# Editing a minibinder against an SCP2 domain-containing protein

The target is an SCP2 domain-containing protein from Candidatus Lokiarchaeota.

Target sequence: MVDEALKAKLAEKVDEGSLTPADIPDYMALFVQICNENEEVQEEVEGWDRTFQFSIEGSANLWMKIAGGKFSTASGDIPEPDVTLEFDSDTAVGIFSGEIDATQAYMNNELKVIGALPDAVKFRTLTELVRDELEE

Starting binder: SRRRERERLRQRYLERYNEAYEDGDLEGLKEIAREIFEYLAEGDYTDEDAEFYQELSEEIKERIQELQ

Predicted starting complex, target first:
């Protein structure tokens, strides 16, 4: 179930370019809420079980788990993640907000991917779908 | 066949990469990388394709770093 007040607040921050590293935990909570209900996301992750570790320099780490179409997240580290994304907090905010192109960040070593690149690319697709919903 | 089509596509990307590498074509390298990401986003690839394009992306990244 999507927290509509949180969605409105964060959508405004993304639109204004005022999202900050302090917003990352709330953004990931909203991200998971949207992914659990968005039909395009659910089609994208059909049959795709994965765990993501977000190793964020300058902010708390988080993880995300996708199992049977159900998304969950929490602060800290998950053992043996399928994919680890390593970046500093400003790069993470830029990628979530769409201000930083994830492909460019990867090529400039601002985003490091440990694991299968196609899985990171699908995560990028998920971020685009979430941003599309925020723009509604 | 689908196997032959996938091998032909890999060869075309290798040729474009080698040319861009040799020419120091920074913008060409970036374009190849973007196309690889779009190909991987479409989901029509084998494990062999995924491994190939991930390795090529690493090589592209290294060359971009040399040119900057």
């Amino acid at each position: 179930m999507v927290d509509e007040a949180l969605k409105a607040k964060l959508a405004e921050k993304v639109d204004e370019g005022s999202l900050t590293p302090a917003d990352i935990p709330d953004y990931m909570a909203l991200f998971v809420q949207i992914c659990n209900e968005n039909e395009e996301v659910q089609e994208e992750v059909e049959g795709w079980d994965r765990t993501f570790q977000f190793s964020i320099e300058g902010s708390a780490n988080l993880w995300m788990k996708i199992a049977g179409g159900k998304f969950s997240t929490a602060s800290g580290d998950i053992p043996e993640p399928d994919v680890t994304l390593e970046f500093d907090s400003d790069t993470a905010v830029g990628i979530f907000s769409g201000e930083i192109d994830a492909t460019q960040a990867y090529m400039n070593n601002e985003l490091k991917v440990i694991g299968a690149l196609p899985d990171a690319v699908k995560f990028r697709t998920l971020t685009e779908l979430v941003r599309d919903e925020l723009e509604e | 066949s689908r196997r032959r089509e996938r091998e032909r596509l890999r060869q075309r990307y290798l040729e474009r990469y080698n040319e861009a590498y040799e020419d120091g074509d920074l913008e060409g390298l970036k374009e190849i990388a973007r196309e690889i990401f779009e190909y991987l986003a479409e989901g029509d690839y084998t494990d062999e394709d995924a491994e190939f394009y991930q390795e090529l992306s690493e090589e592209i990244k290294e060359r971009i770093q040399e040119l900057q």

All structures and binding effects described here are predicted by computation, and none has been measured.

## The binder's loop and helix 2

Q: Is the binder edit Tyr45Leu predicted to strengthen or weaken binding?

A: Predicted to weaken it, so the starting design stays the parent, the one being edited. The binder's Tyr45, in the loop after helix 2, rests against the target's Pro118, whereas leucine finds no lasting partner. Aromatic rings stack well on proline, which probably explains the loss.

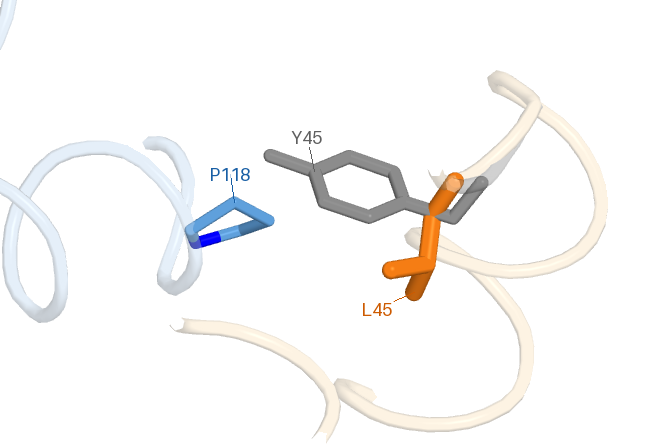
Tyr45Leu beside Pro118, with the old side chain gray, the new one orange and target residues blue. Here and below, any dashes link polar atoms that lie close in one sampled model; the text goes by what most predictions agree on, which may be fewer bonds.

Q: Do Phe37Glu, Leu40Ile and Ser57Leu together damage the interface?

A: Yes, predicted binding suffers badly, and the binder cannot be placed reliably. In the parent, helix 2 sets Phe37 against the target's Thr103, Tyr106, Met107, Leu117 and Val121, while Leu40 meets Leu117, Pro118 and Val121. Ser57, on helix 3, only grazes the target. Putting a charge on this largely hydrophobic patch is a plausible cause, though the edits cannot be separated.

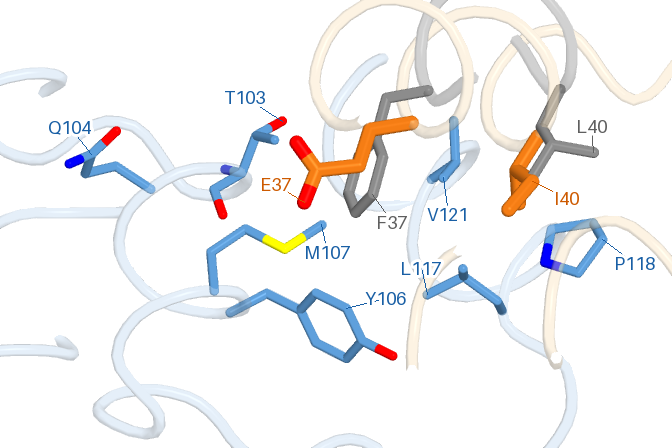
Phe37Glu and Leu40Ile, laid onto the parent's pose, near target Thr103, Tyr106, Met107, Leu117, Pro118 and Val121.

## Around the target's Tyr106 and Met107

Q: Would you expect Lys61His to destabilise the complex?

A: Yes, the modelled complex is greatly destabilised. Lys61, on binder helix 3, lies along the target's Met107 and Asn109 and hydrogen-bonds to the latter. Histidine keeps that bond and adds another to Tyr106's backbone, but leans on Tyr106 instead of Met107. A rigid ring may fit less well than a flexible chain, although the contacts hardly explain so large a drop.

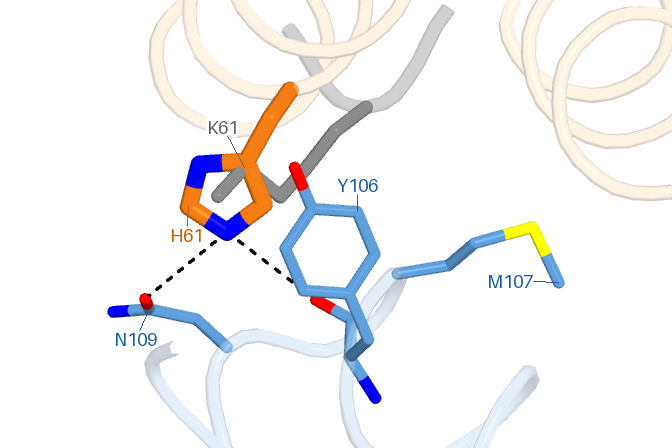
Lys61His with target Tyr106, Met107 and Asn109.

Q: Does Phe37Tyr favour binding or disfavour it?

A: It strongly disfavours it in the prediction, which yields no dependable binding arrangement. The edit only adds a hydroxyl to the ring that lies among the target's Thr103, Tyr106, Met107, Leu117 and Val121. The site may lack room for the longer side chain.

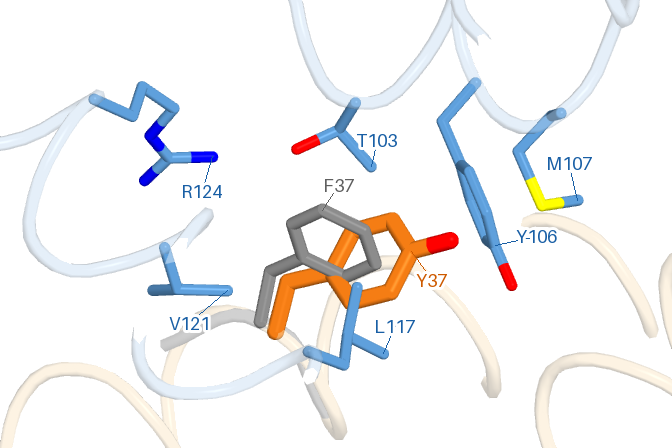
Phe37Tyr among target Thr103, Tyr106, Met107, Leu117, Val121 and Arg124.

Q: Is the design with Glu38Lys, Glu58Tyr and Lys61Ile an improvement or a regression over the parent?

A: A predicted regression. The binder's Glu38, on helix 2, loses its salt bridge to the target's Arg124, which lysine would tend to repel. Tyr58 makes only glancing contact, and Ile61 trades Met107 and Asn109 for Tyr106. The charge reversal is a reasonable suspect, but is not tested alone.

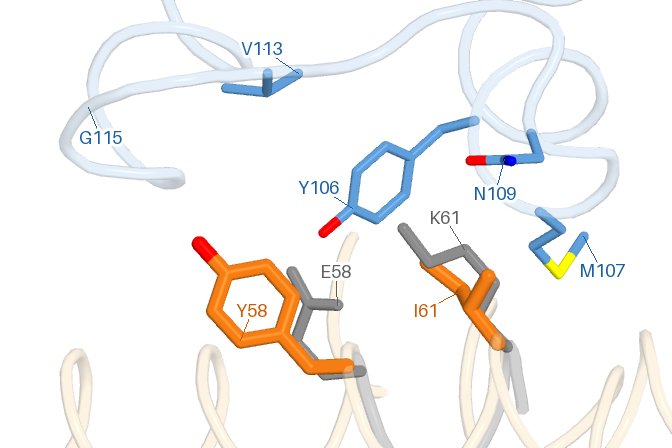
Lys61Ile and Glu58Tyr near target Tyr106, Met107, Asn109, Val113 and Gly115.

Q: Are Phe37Gln, Ala41Phe and Gln68Thr predicted to strengthen or weaken binding?

A: Predicted to weaken it sharply, leaving the binder's position uncertain. Phe37 gives up its hydrophobic ring for a polar amide. Ala41, which just brushes the target's Val121, becomes bulky and could crowd it. The terminal Gln68 scarcely reaches the target's Asn108 and seems less important, but no edit is isolated.

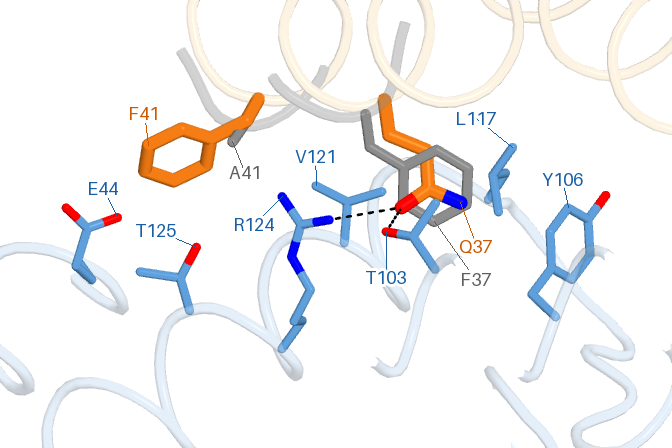
Phe37Gln and Ala41Phe near target Thr103, Tyr106, Leu117, Val121, Arg124 and Thr125.

Q: Does Glu58Lys damage the interface?

A: Yes, binding likely suffers. Either side chain at this helix 3 position only skims the target's Tyr106, though the binder's Leu40 also loses contact with Leu117. The target is acidic overall and might disfavour added positive charge, but local contacts give no clear explanation.

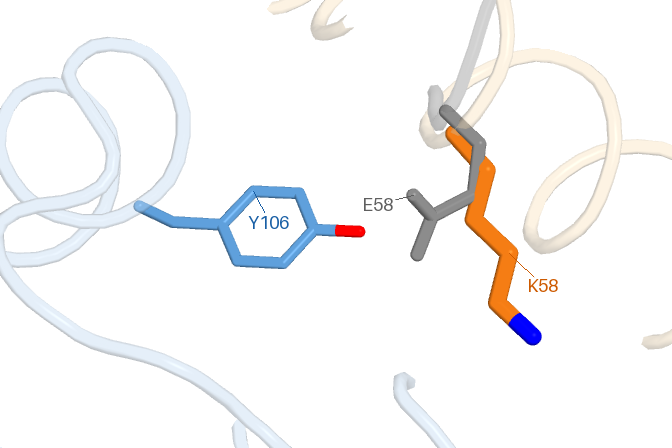
Glu58Lys beside target Tyr106.

Q: Would you expect Ser57Thr to destabilise the complex?

A: No, predicted stability stays about the same, and the parent is kept. Both residues sit at the fringe of the target's Tyr106, Met107 and Leu117. The extra methyl group seems tolerated, even though the binder's Leu40 slips off Pro118.

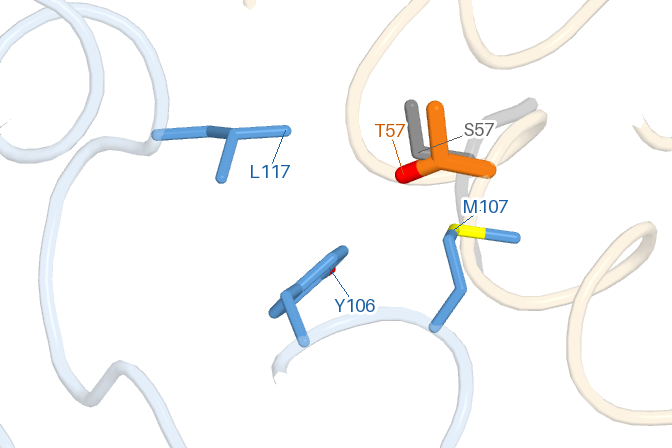
Ser57Thr near target Tyr106, Met107 and Leu117.

Q: Do Ala33Gln, Ser57Leu and Gln65Val favour binding or disfavour it?

A: They are predicted to disfavour it heavily. Gln33, on helix 2, meets the target's Met107 as alanine did, Leu57 remains marginal, and Val65 loses glutamine's faint contacts. Elsewhere, the Glu38 salt bridge to the target's Arg124 breaks and Leu40 leaves Pro118. Larger side chains at 33 and 57 may shift the binder, though neither is tested separately.

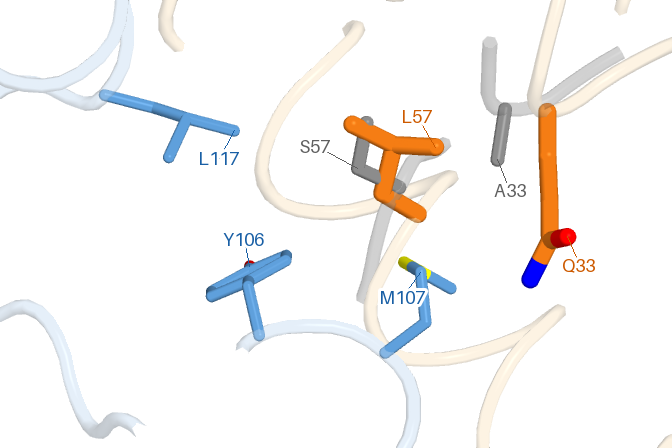
Ser57Leu and Ala33Gln near target Tyr106, Met107 and Leu117.

Q: Is Phe37Met an improvement or a regression over the parent?

A: A predicted improvement, and this design becomes the parent. Methionine stays against the target's Thr103, Tyr106 and Leu117 while giving up Met107 and Val121, so the gain does not come from wider contact. A flexible hydrophobic chain may settle here more comfortably than a ring, which would also fit the result with tyrosine.

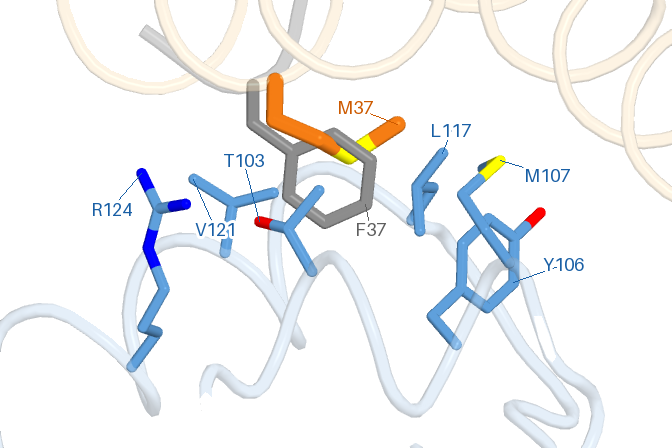
Phe37Met among target Thr103, Tyr106, Met107, Leu117, Val121 and Arg124.

## Helix 3 and the target's Asn109

Q: Is Gln65Ile predicted to strengthen or weaken binding?

A: Neither; predicted binding stays about the same, and the edit is not kept. Near the end of helix 3, isoleucine presses against the target's Asn109, which glutamine only brushed. A hydrophobic side chain probably gains little from so polar a partner.

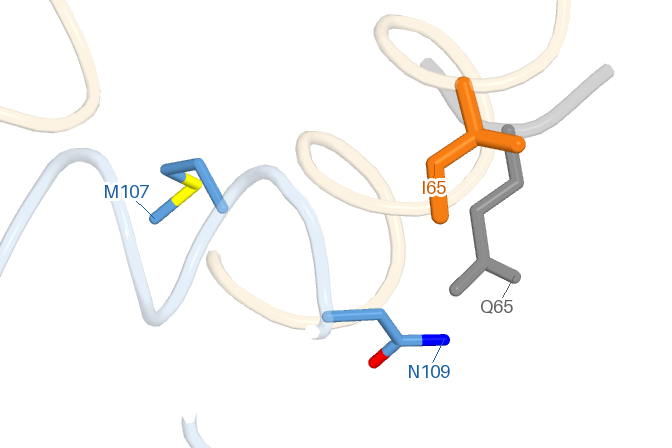
Gln65Ile near target Met107 and Asn109.

Q: Do Ile60Thr, Lys61Gln and Ile64Thr damage the interface?

A: Yes, binding likely suffers severely. All three draw back from the target's Met107: Thr60 loses a light touch, Gln61 keeps to Tyr106 and bonds to its backbone, and Thr64 merely grazes the methionine that isoleucine covered. The binder's Glu58 also loses a hydrogen bond to Tyr106. Together, the edits suggest that Met107 needs nonpolar cover.

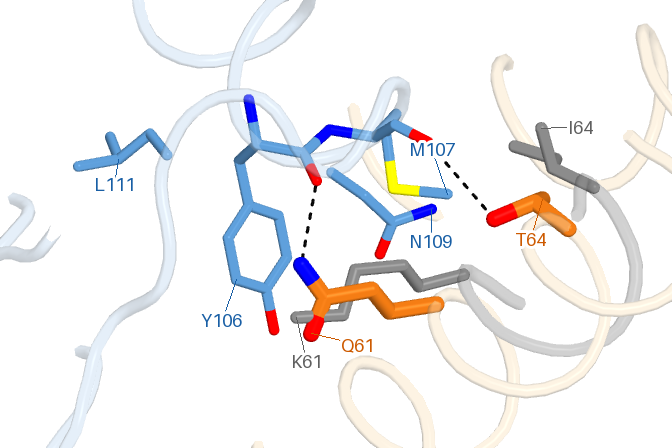
Lys61Gln and Ile64Thr near target Tyr106, Met107, Asn109 and Leu111.

## Around the target's Leu117 and Pro118

Q: Would you expect Leu40Phe to destabilise the complex?

A: No, the complex is likely stabilised, and this design is the new parent. Leucine reaches the target's Leu117 and Pro118, while phenylalanine extends to Val121 as well. The binder's Met37 also picks up Val121, Lys30 meets Met107, and Gln65 bonds to Met107's backbone. The broad ring probably covers this hydrophobic surface more fully.

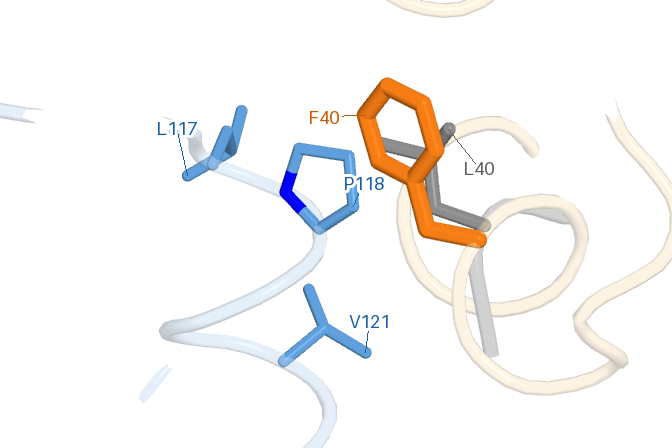
Leu40Phe with target Leu117, Pro118 and Val121.

Q: Do Glu38Gln, Ser57Pro and Lys61Phe favour binding or disfavour it?

A: They greatly disfavour it in the prediction, and no credible complex emerges. Gln38 lacks the charge that paired with the target's Arg124. Proline could kink helix 3 where Ser57 now lies against Tyr106, and Phe61 brings a ring to where lysine met Tyr106, Met107 and Asn109. Any of these could contribute.

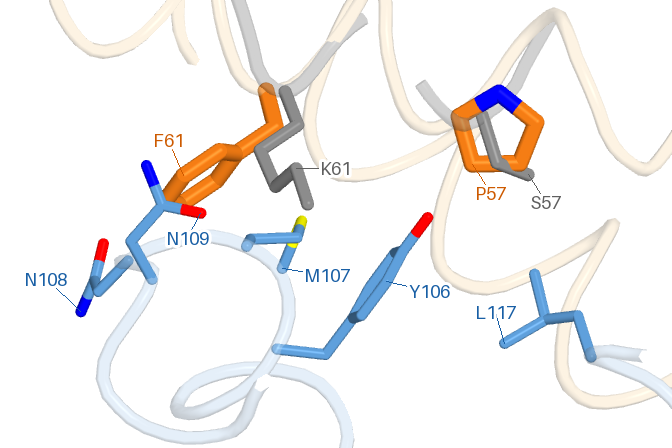
Lys61Phe and Ser57Pro, laid onto the parent's pose, near target Tyr106, Met107, Asn108, Asn109 and Leu117.

Q: Is Phe40Tyr an improvement or a regression over the parent?

A: Neither; it is predicted to perform on par, and phenylalanine stays. Both rings cover the target's Leu117, Pro118 and Val121. Unlike position 37, this site seems to have room for a hydroxyl, perhaps because it can point toward water.

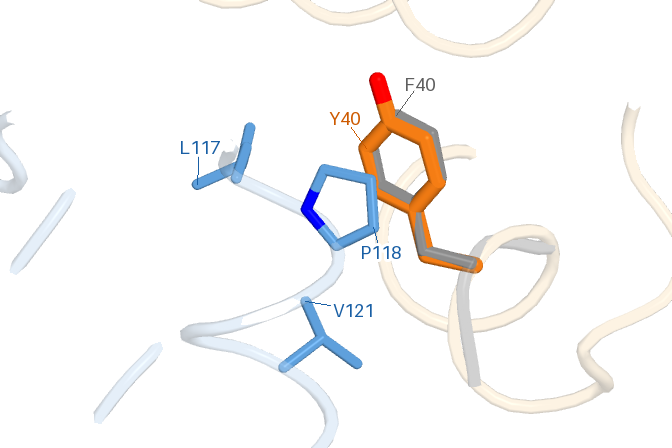
Phe40Tyr with target Leu117, Pro118 and Val121.

## Across helices 2 and 3

Q: Is Lys30Arg predicted to strengthen or weaken binding?

A: Neither; predicted binding hardly moves, so the parent stands. Lys30, early in helix 2, lies against the target's Met107, whereas arginine holds no steady contact. That touch apparently contributes little.

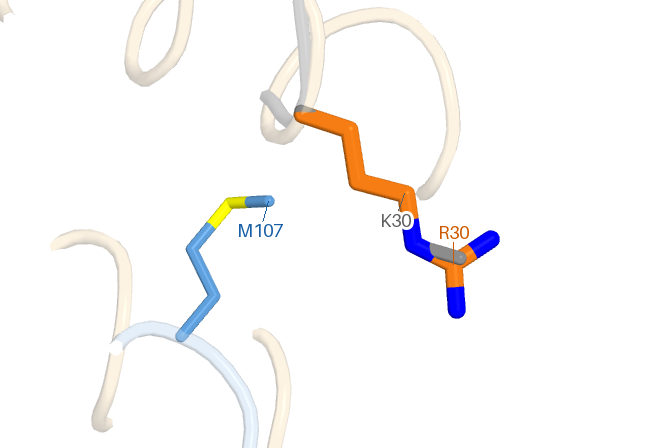
Lys30Arg beside target Met107.

Q: Does Met37Gln damage the interface?

A: Yes, binding likely suffers. Glutamine hydrogen-bonds to the target's Thr103 and Arg124 and stays against Val121, but loses Tyr106 and Leu117. The binder's Gln65 also drops its bond to Met107's backbone. The side chains are similar in size, so the new polar bonds seem not to repay the lost hydrophobic contact.

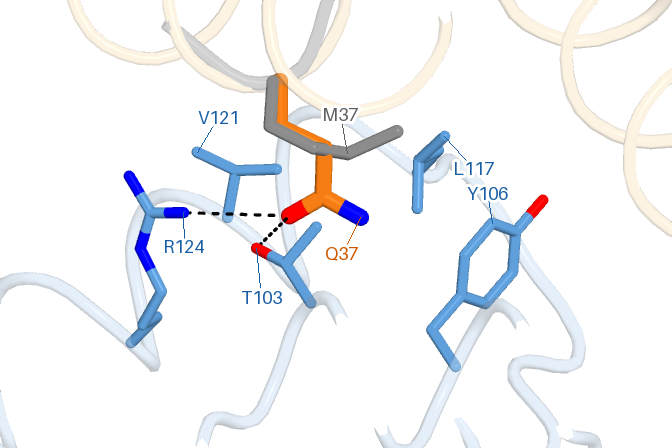
Met37Gln among target Thr103, Tyr106, Leu117, Val121 and Arg124.

Q: Would you expect Gln54Asn to destabilise the complex?

A: Yes, the modelled complex is much less stable. From helix 3, Gln54 hydrogen-bonds to the backbone of the target's Gly115 and Leu117 and nestles against Ala116 and Leu117. Asparagine offers the same amide on a chain one carbon shorter, and makes only faint contact. Backbone partners have little freedom to move closer, so reach appears decisive.

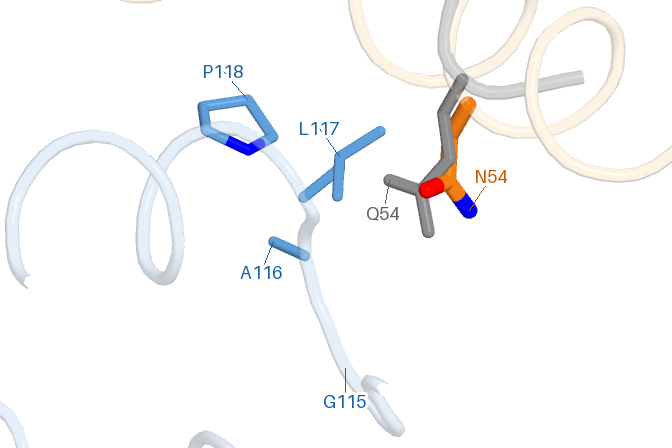
Gln54Asn near target Gly115, Ala116, Leu117 and Pro118.

Q: Do Lys30Arg, Tyr45Phe and Lys61Val favour binding or disfavour it?

A: They are predicted to favour it, and all three are carried forward. Arg30 now meets the target's Met107, Phe45 keeps a ring on Pro118, and Val61 contacts Tyr106, Met107 and Asn109 without lysine's hydrogen bond. The binder's Arg34 gains a bond to Gln104, while Met37 lets go of Tyr106 and Val121. Lys30Arg was neutral alone, which hints at the other edits or the combination, but none can take sole credit.

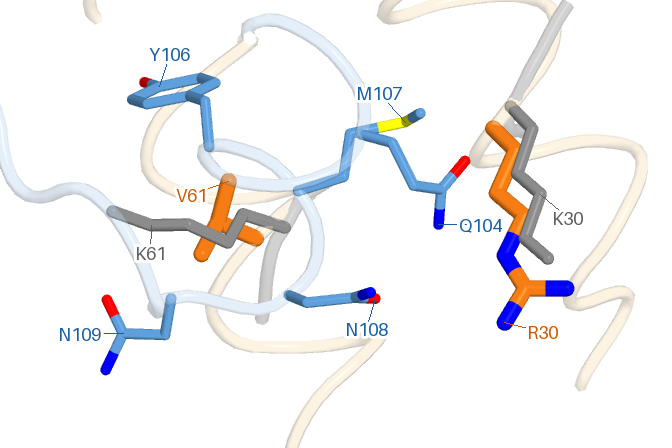
Lys61Val and Lys30Arg near target Gln104, Tyr106, Met107, Asn108 and Asn109.

## What the target wants from a binder

The best design carries Lys30Arg, Phe37Met, Leu40Phe, Tyr45Phe and Lys61Val, and is predicted to bind far better than the start.

Final binder: SRRRERERLRQRYLERYNEAYEDGDLEGLREIAREIMEYFAEGDFTDEDAEFYQELSEEIVERIQELQ

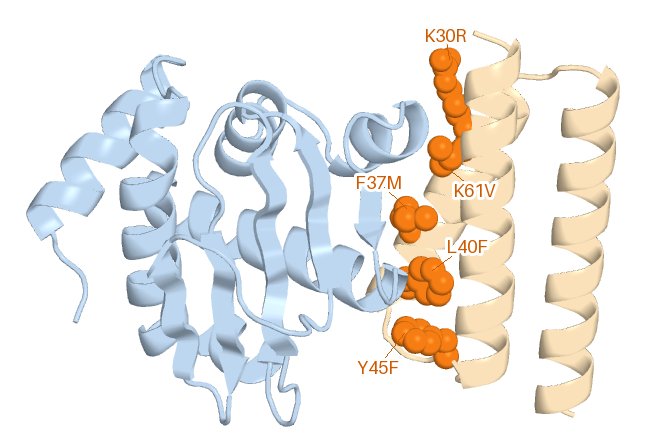
The final complex, with the target pale blue, the binder pale orange and side chains that differ from the start as orange spheres.

The predictions favour hydrophobic cover shaped to each site. Binder position 37 does best with flexible methionine against the target's Thr103 and Leu117. Position 40 suits phenylalanine or tyrosine over Leu117, Pro118 and Val121, and position 45 suits an aromatic ring on Pro118. Ala33, Val61 and Ile64 surround the target's Met107, though the evidence for these comes from combined edits.

Among polar contacts, the predictions most clearly favour glutamine at binder position 54, long enough to reach the backbone of the target's Gly115 and Leu117. The best design also pairs Glu38 with the target's Arg124, and Arg34 with Asp101 and Gln104. Positions 30 and 65 appear more forgiving, and 57 accepts serine or threonine.

The predictions argue against tyrosine or polar side chains at 37, leucine at 45, a shorter amide at 54, lysine at 58 and histidine at 61. Less certainly, they discourage removing the negative charge at 38, putting leucine or proline at 57, and making the binder's surface around the target's Met107 more polar.